# Reading a minibinder's interface on a four-helix bundle, one substitution set at a time

The target is a four-helix bundle protein from Bdellovibrionota, and the chain used here may be one domain of it. The binder is a 68-residue minibinder. Every structure, gain, loss and neutral result below is a computational estimate, not a laboratory measurement.

Target sequence: MKSTKVYSDCYQAAIQIFHRTKSFPKALRPTLGRKIEEASLNCLLSVRKAGVTKASVRLRHLYSASESLDEIRTLIQFSRDMQALNVAGFSEITTLTKEIGKEIGGFIRFERKNAHPES

Starting binder sequence: MEGLSEEAKKYFKEIVKPYLEEIGIDGEEMYKKFEKLSPEEKYDFIKKLFFAQSLEEVKELVEELAKR

Folding the sequences together gives this model.
């Protein structure tokens, strides 16, 4: 079954992150690597939850996804600075997180209008 | 409803149109159809598209829009 764009982008980001953390220095893999991996899975699962929950709680899951995305961005920059993540990996993940951010942020603004209508 | 309609149009232009063009669909033609939808129909389309679980579901939504 093919996925939506936002879910597909999150899935690809998680795939890329796990591929790259596999090559992290041994000392960093169980700490930095694990944190990025967890953040990527949390983002993916939060998007999925938003798709299957009631509108009244959907925003909570989208905010959770957005928080995980911010964590990914911070940690991939740190991983680049620690030279655990090469330029190609940094570029690929940054591109995916930027697209995910536009998708989630756009829908949050849209959903807020629906959940809290204003005259 | 007017505010919701304007937000839906903004979302379409920023997110949906580039995605449709990426998968080979004329985004401007689809926007012309989308623009004519009621505010509730615009919201419903965007929600269904955002949470679609397959490309087939996406294509069905686009085909329904194209018929308008």
């Amino acid at each position: 079954m093919k996925s939506t764009k936002v879910y597909s982008d999150c899935y690809q980001a998680a795939i890329q992150i796990f591929h790259r953390t596999k090559s992290f220095p041994k000392a960093l893999r169980p700490t930095l690597g694990r944190k990025i991996e967890e953040a990527s899975l949390n983002c993916l699962l939060s998007v999925r939850k938003a798709g299957v929950t009631k509108a009244s709680v959907r925003l909570r899951h989208l905010y959770s996804a957005s928080e995980s995305l911010d964590e990914i961005r911070t940690l991939i920059q740190f991983s680049r600075d620690m030279q655990a993540l090469n330029v190609a990996g940094f570029s690929e993940i940054t591109t995916l997180t930027k697209e995910i951010g536009k998708e989630i942020g756009g829908f949050i603004r849209f959903e807020r209008k629906n959940a809290h209508p204003e005259s | 409803m007017e505010g919701l309609s304007e937000e839906a149009k903004k979302y379409f232009k920023e997110i949906v149109k580039p995605y449709l063009e990426e998968i080979g669909i004329d985004g401007e033609e689809m926007y012309k159809k989308f623009e004519k939808l009621s505010p509730e129909e615009k919201y419903d389309f965007i929600k269904k598209l955002f949470f679609a679980q397959s490309l087939e579901e996406v294509k069905e939504l686009v085909e329904e829009l194209a018929k308008r």

The site on the target is mostly helical. Nonpolar and aromatic residues (V6, A50, L62, F107, F110) lie among charged and polar ones (K5, R58, E103, E111, N114), with the N-terminal segment around S3 and T4 alongside. In the starting design, binder helix 1 used L4, E7, A8, Y11, I15, Y19 and E22, while helix 3 used Y43, I46, K47, F50 and F51. Each candidate was compared with the baseline, the best design so far, and replaced it only if predicted to be better.

## 1. L4→Y + Y43→I + I46→D

The candidate L4→Y + Y43→I + I46→D was predicted to bind more weakly, so the baseline stood. In the baseline, L4 on helix 1 and Y43 and I46 on helix 3 all packed against target F110; Y43 also hydrogen-bonded to E111 and N114. No replacement contacts could be read reliably. Isoleucine cannot make tyrosine's side-chain hydrogen bonds, and aspartate puts charge beside aromatic rings, which may have contributed.

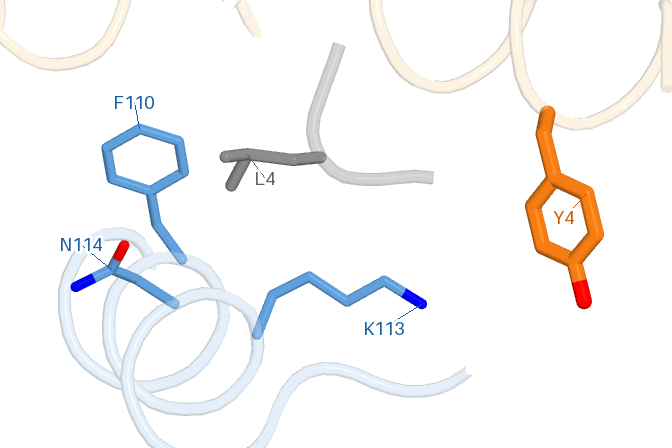
Binder L4→Y, with the old side chain in gray, the new one in orange and target F110, K113 and N114 in blue, laid onto the earlier design's pose. In every panel, a dashed line is a polar contact in that particular model; the text follows the consensus of the predictions, so the two can differ.

## 2. A8→E + Y43→W + F51→K

The substitutions A8→E + Y43→W + F51→K were disfavored by the calculation, and the baseline was kept. A8 had packed on target F110, and F51, on helix 3, had packed on A50, G51, R58 and F107. The new complex was too uncertain to show what replaced them. Lysine at 51 would bring positive charge towards target R58, a plausible penalty, though the three changes cannot be separated.

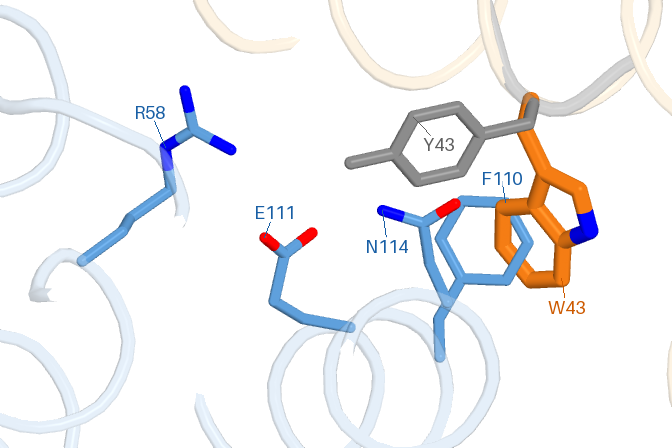
Binder Y43→W near target R58, F110, E111 and N114, laid onto the earlier design's pose.

## 3. Y43→Q + A52→K

Y43→Q + A52→K was predicted to be harmful; neither change was carried forward. Glutamine is polar but lacks the aromatic ring that Y43 had placed against target F110 and N114. A52, in the loop after helix 3, had contributed a backbone-to-backbone hydrogen bond with target T4. Loss of the ring may have mattered, but no dependable new contacts were available to test that.

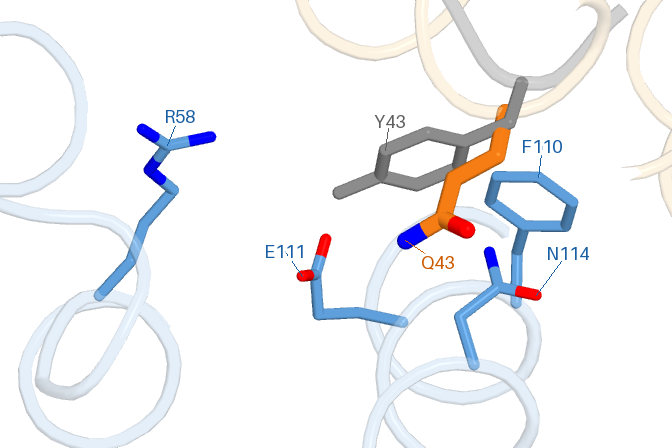
Binder Y43→Q with target R58, F110, E111 and N114.

## 4. F50→V + A52→Y + Q53→W

With F50→V + A52→Y + Q53→W, the complex was predicted to be destabilized, and the baseline remained. F50 on helix 3 had packed on target V6, L62 and F107. Loop residue Q53 had only grazed S3, T4 and R48. Valine is smaller than phenylalanine and may have filled that nonpolar region less well; the model gave no trustworthy view of the two bulky loop residues.

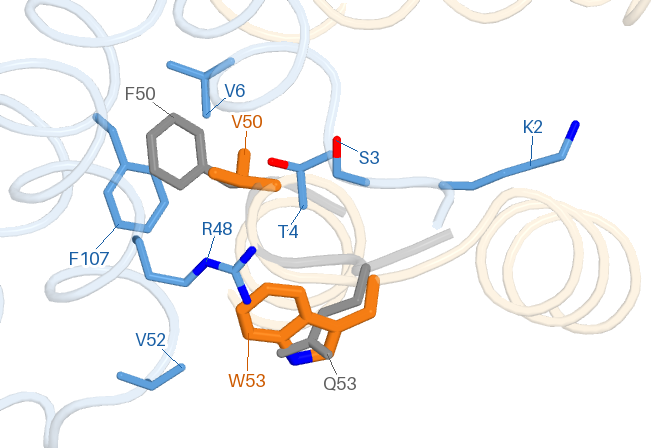
Binder F50→V and Q53→W with target K2, S3, T4, V6, R48, V52 and F107.

## 5. E7→R + A52→L + L55→Y

The candidate E7→R + A52→L + L55→Y was predicted to bind more weakly than the baseline, which was retained. E7 on helix 1 had formed a salt bridge with target R109 and packed on F110. Arginine reverses that charge, so repulsion from R109 is a reasonable suspicion. L55, at helix 4, had made only slight contact with target K2, and the altered interface could not be resolved with confidence.

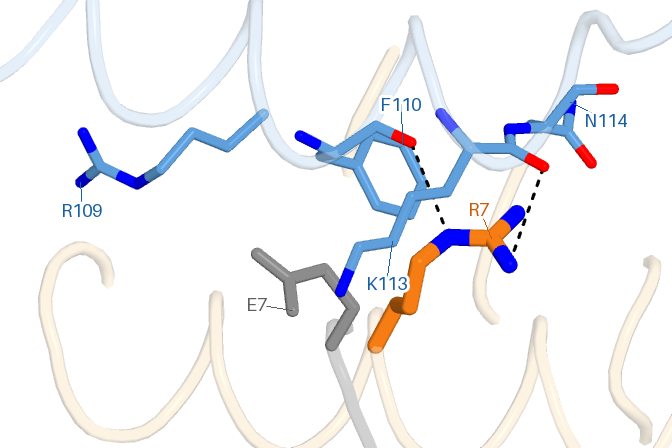
Binder E7→R with target R109, F110, K113 and N114.

## 6. K47→E + L55→Y

K47→E + L55→Y was predicted to be harmless, with no clear change in binding, so the baseline was left as it was. K47 on helix 3 had packed on target F107; E47 instead packed on R58 and formed a salt bridge with it. Y55 now packed on target K2. The opposite charges suit each other, yet the contacts do not explain why this brought no predicted benefit.

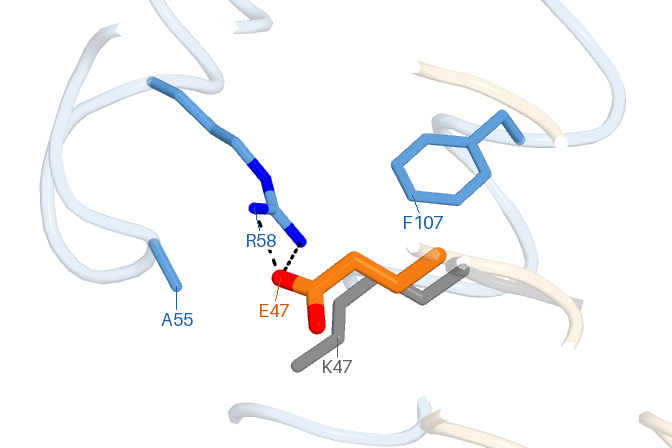
Binder K47→E with target A55, R58 and F107.

## 7. A52→L + L55→Q

A52→L + L55→Q was disfavored by the calculation and was not adopted. The loop residue A52 had met target T4 through its backbone, while L55 had little contact to lose. Since the original hydrogen bond did not use the side chain at 52, the known contacts do not explain the result, and the new arrangement was poorly defined.

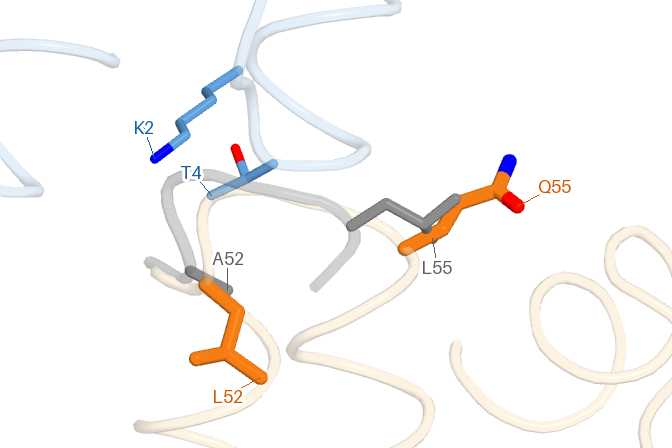
Binder A52→L and L55→Q with target K2 and T4.

## 8. E22→Y + F50→L + L55→I

The combination E22→Y + F50→L + L55→I was predicted to destabilize the complex; the baseline was unchanged. On helix 1, E22 had formed a salt bridge with target K5, which tyrosine cannot replace in kind. Leucine at 50 stays nonpolar but loses the aromatic ring that faced V6, L62 and F107. Either loss might have contributed, and the uncertain model could not apportion them.

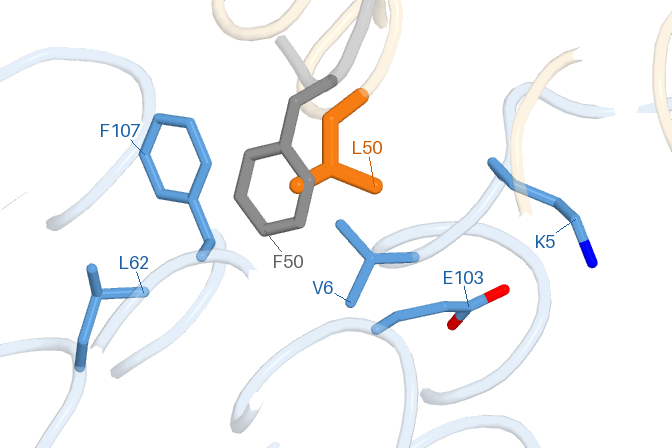
Binder F50→L with target K5, V6, L62, E103 and F107.

## 9. L4→G + F50→V + F51→A

L4→G + F50→V + F51→A was predicted to be harmful, leaving the baseline in place. All three positions had made nonpolar contacts: L4 with target F110, F50 with V6, L62 and F107, and F51 with A50, G51, R58 and F107. Each replacement was smaller, so lost packing is the likely reason, although no new contacts could be assigned securely.

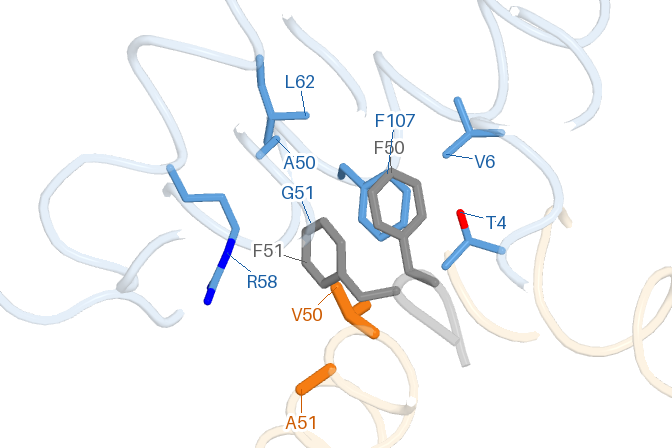
Binder F50→V and F51→A with target T4, V6, A50, G51, R58, L62 and F107.

## 10. Y11→S + L49→H + A52→Q

For Y11→S + L49→H + A52→Q, weaker binding was predicted, and the baseline was kept. Y11 on helix 1 had packed on target G106 and F107; serine is small and has no ring to offer there. L49 on helix 3 had only brushed T4. The loss of aromatic packing at 11 is a sensible suspect, but the binding arrangement was unclear.

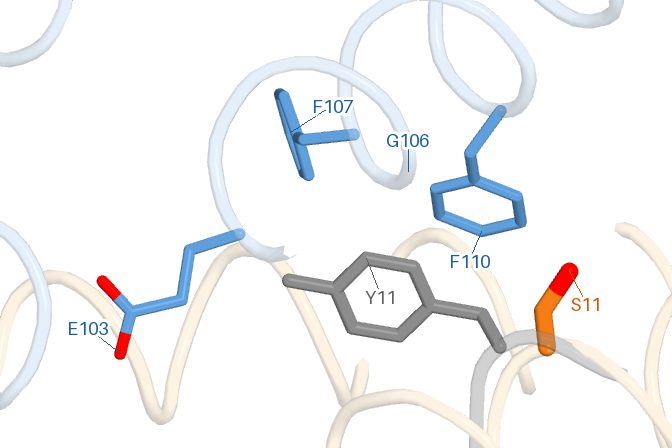
Binder Y11→S with target E103, G106, F107 and F110, laid onto the earlier design's pose.

## 11. E7→R + F51→L

E7→R + F51→L was disfavored by the calculation, so neither substitution entered the baseline. Position 7 again exchanged a negative partner of target R109 for a positive residue. At 51, leucine kept a nonpolar side chain but not the ring that had packed on A50, G51, R58 and F107. Charge repulsion at 7 may have contributed; the model offered no reliable replacement interface.

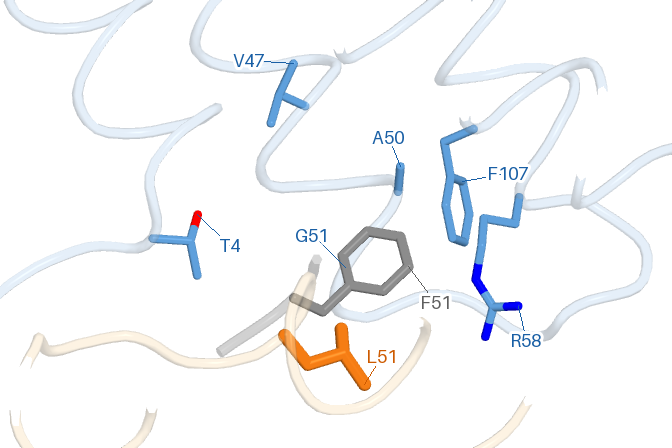
Binder F51→L with target T4, V47, A50, G51, R58 and F107, laid onto the earlier design's pose.

## 12. F51→M + Q53→K

The pair F51→M + Q53→K was predicted to bind more weakly, and the baseline held. Methionine is nonpolar and flexible but not aromatic, so it may have been a poorer partner for the surface that F51 had covered. Q53 had touched target S3, T4 and R48 only lightly; lysine added positive charge near R48. Their separate effects remained unknown.

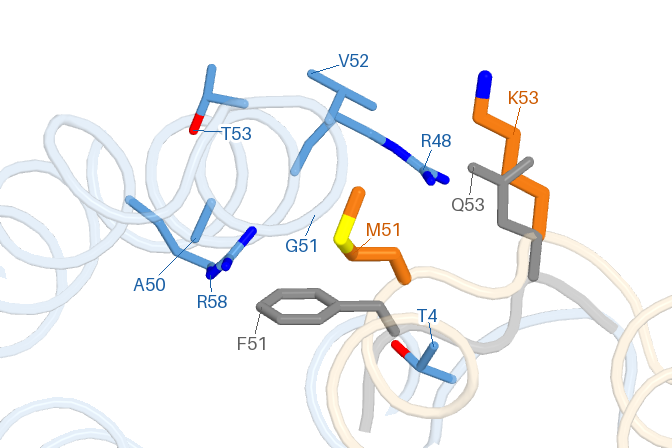
Binder F51→M and Q53→K with target T4, R48, A50, G51, V52, T53 and R58.

## 13. E7→D + E22→K + L49→F

E7→D + E22→K + L49→F was predicted to bind much more tightly, and all three substitutions became part of the new baseline. D7 gave up the salt bridge with target R109 but packed on F110 and N114 and hydrogen-bonded to N114. K22 lost E22's salt bridge with K5. F49 packed on K5, while its backbone hydrogen-bonded to that residue.

The binder also shifted: Y43 gained a hydrogen bond to target R58 and packing on A115, and Y11 gained F110 while losing G106. The new contacts at 7 and 49 may have helped, but the shift prevents assigning credit to one substitution.

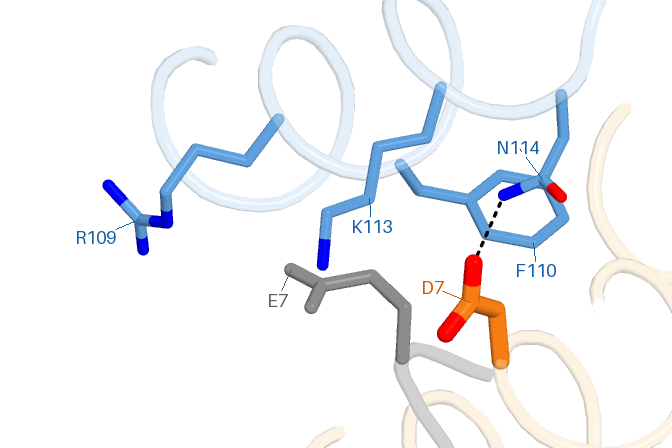
Binder E7→D with target R109, F110, K113 and N114.

## 14. Y19→W + K22→W + F49→L

Against this new baseline, Y19→W + K22→W + F49→L was predicted to bind far more weakly and was set aside. W19 kept Y19's packing on target T4 and K5, and W22 gained packing on K5. L49, however, lost F49's packing and backbone hydrogen bond to K5. Elsewhere, Y43 lost its hydrogen bond to R58, and F50 lost packing on E103 and I104. These losses may have outweighed the new tryptophan contact.

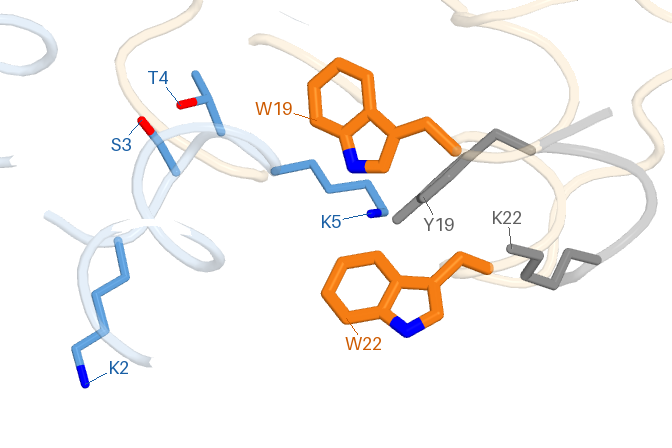
Binder Y19→W and K22→W with target K2, S3, T4 and K5.

## 15. A8→N + Y19→K

A8→N + Y19→K was predicted to be strongly harmful, and the baseline stayed put. A8 had packed on target F110; asparagine is larger and polar. Y19 had packed on T4 and K5, whereas lysine brings a positive charge towards K5. That repulsion is a possible cause, but the resulting interface was not settled enough to confirm it.

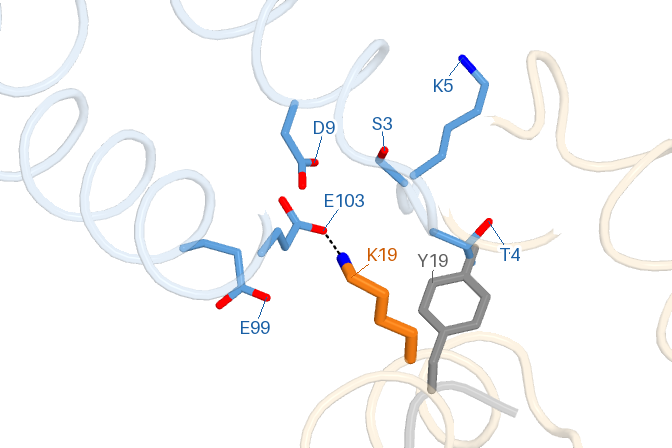
Binder Y19→K with target S3, T4, K5, D9, E99 and E103.

## 16. I15→K + Q53→R

I15→K + Q53→R was favored by the calculation, and both substitutions joined the baseline. I15 on helix 1 had no steady target contact by this stage; K15 lightly touched K102 and E103. In the loop, R53 kept Q53's packing on target Y7 and added packing on R48, despite their like charges. Y43 also gained packing on E111 and K47 on R58, while F50 lost L62. Arginine's longer side chain may have helped, but the two changes were not tested apart.

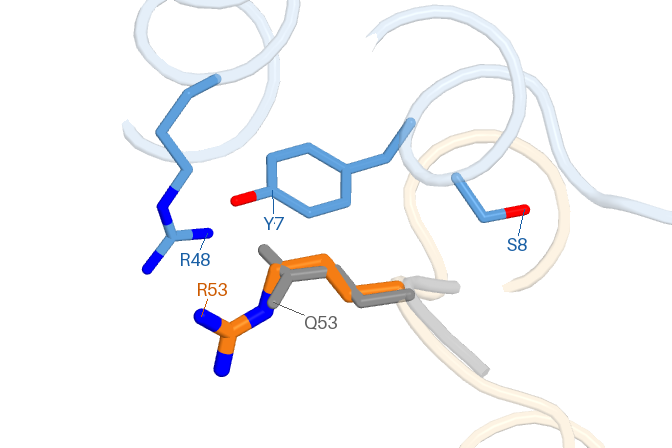
Binder Q53→R with target Y7, S8 and R48.

## 17. A8→G + I46→V + V58→F

A8→G + I46→V + V58→F was predicted to destabilize the complex strongly, so the baseline was not altered. G8 made only light contact with target F110. V46 still packed on F107 and F110, and F58 on helix 4 still packed on K5, as V58 had. Elsewhere, L4 lost F110 and K47 lost R58. Reduced packing around F110 may be part of the reason, though it hardly accounts for so large a drop.

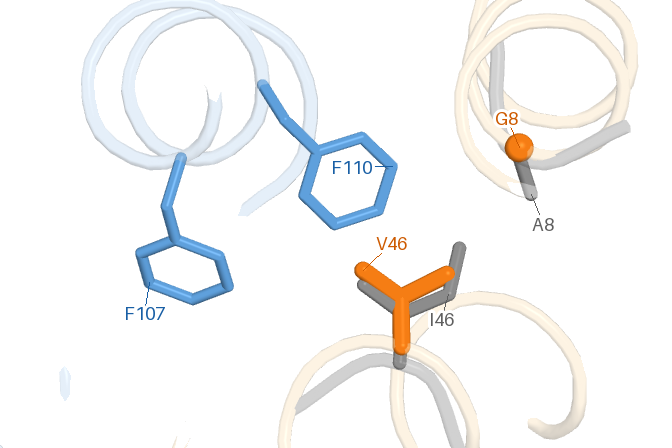
Binder I46→V and A8→G with target F107 and F110.

## 18. L4→F + F50→Q + R53→K

The substitutions L4→F + F50→Q + R53→K were predicted to be severely harmful, and none was retained. L4 had packed on target F110 and N114, F50 on V6, E103, I104 and F107, and R53 on Y7 and R48. Glutamine puts a polar, non-aromatic side chain at 50, a plausible source of loss. The model could not establish the new contacts or separate the contributions.

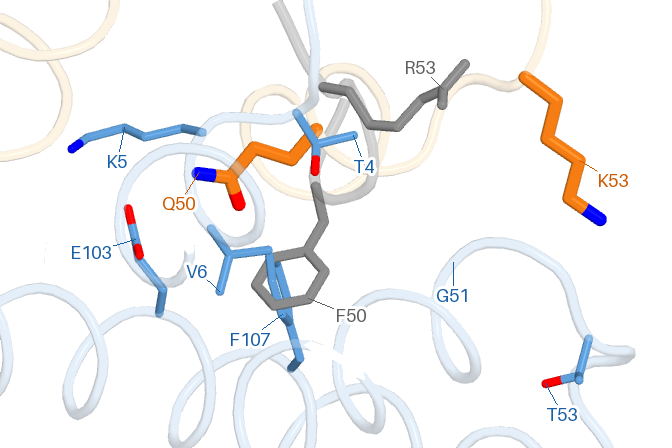
Binder F50→Q and R53→K with target T4, K5, V6, G51, T53, E103 and F107.

## 19. A8→R + A52→G

A8→R + A52→G was predicted to bind more weakly, and the baseline was kept. R8 packed on target F110 and N114 and hydrogen-bonded to N114, but D7 lost those same contacts and L4 lost F110. The larger arginine may have displaced its neighbors rather than adding to them. G52 kept the slight contacts with K5 and Y7 that A52 had made.

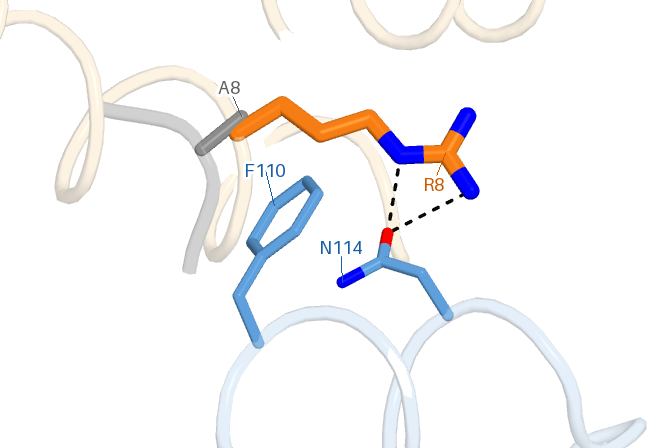
Binder A8→R with target F110 and N114.

## The final design and its lessons

The best design overall was the baseline from candidate 16, carrying E7→D, I15→K, E22→K, L49→F and Q53→R. It was predicted to bind far more tightly than the start.

Final binder sequence: MEGLSEDAKKYFKEKVKPYLEKIGIDGEEMYKKFEKLSPEEKYDFIKKFFFARSLEEVKELVEELAKR

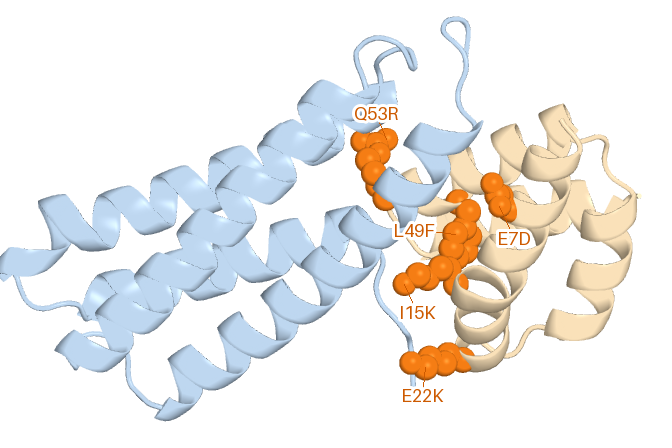
The whole final complex, with the target in pale blue, the binder in pale orange and the side chains that differ from the start as orange spheres.

The predictions favor aromatic side chains at binder positions 50 and 51, facing target V6, A50, L62 and F107: every smaller, polar or charged replacement tried there belonged to a losing candidate. They also favor tyrosine at 43, where a ring and a polar group together serve F110, R58, E111 and S119, and at 11, against F107 and F110. Nonpolar L4 and I46 suit the F110 region, although the changes there were never tested alone.

Position 8 appears to want small alanine: glycine, asparagine, glutamate and arginine all appeared in weaker candidates. Aspartate at 7 fits beside N114 and K113, while arginine there is best avoided. Phenylalanine at 49 and arginine at 53 are favored in their winning combinations, the latter showing that a like-charge neighbor need not rule out a useful contact. Tyrosine at 19 packs on T4 and K5, and its replacements fared badly in combination.

Position 47 tolerated charge reversal alongside L55→Y. The benefits of lysine at 15 and 22 remain unproven individually, and changes at loop position 52 are best approached cautiously, since its contacts do not explain their poor record.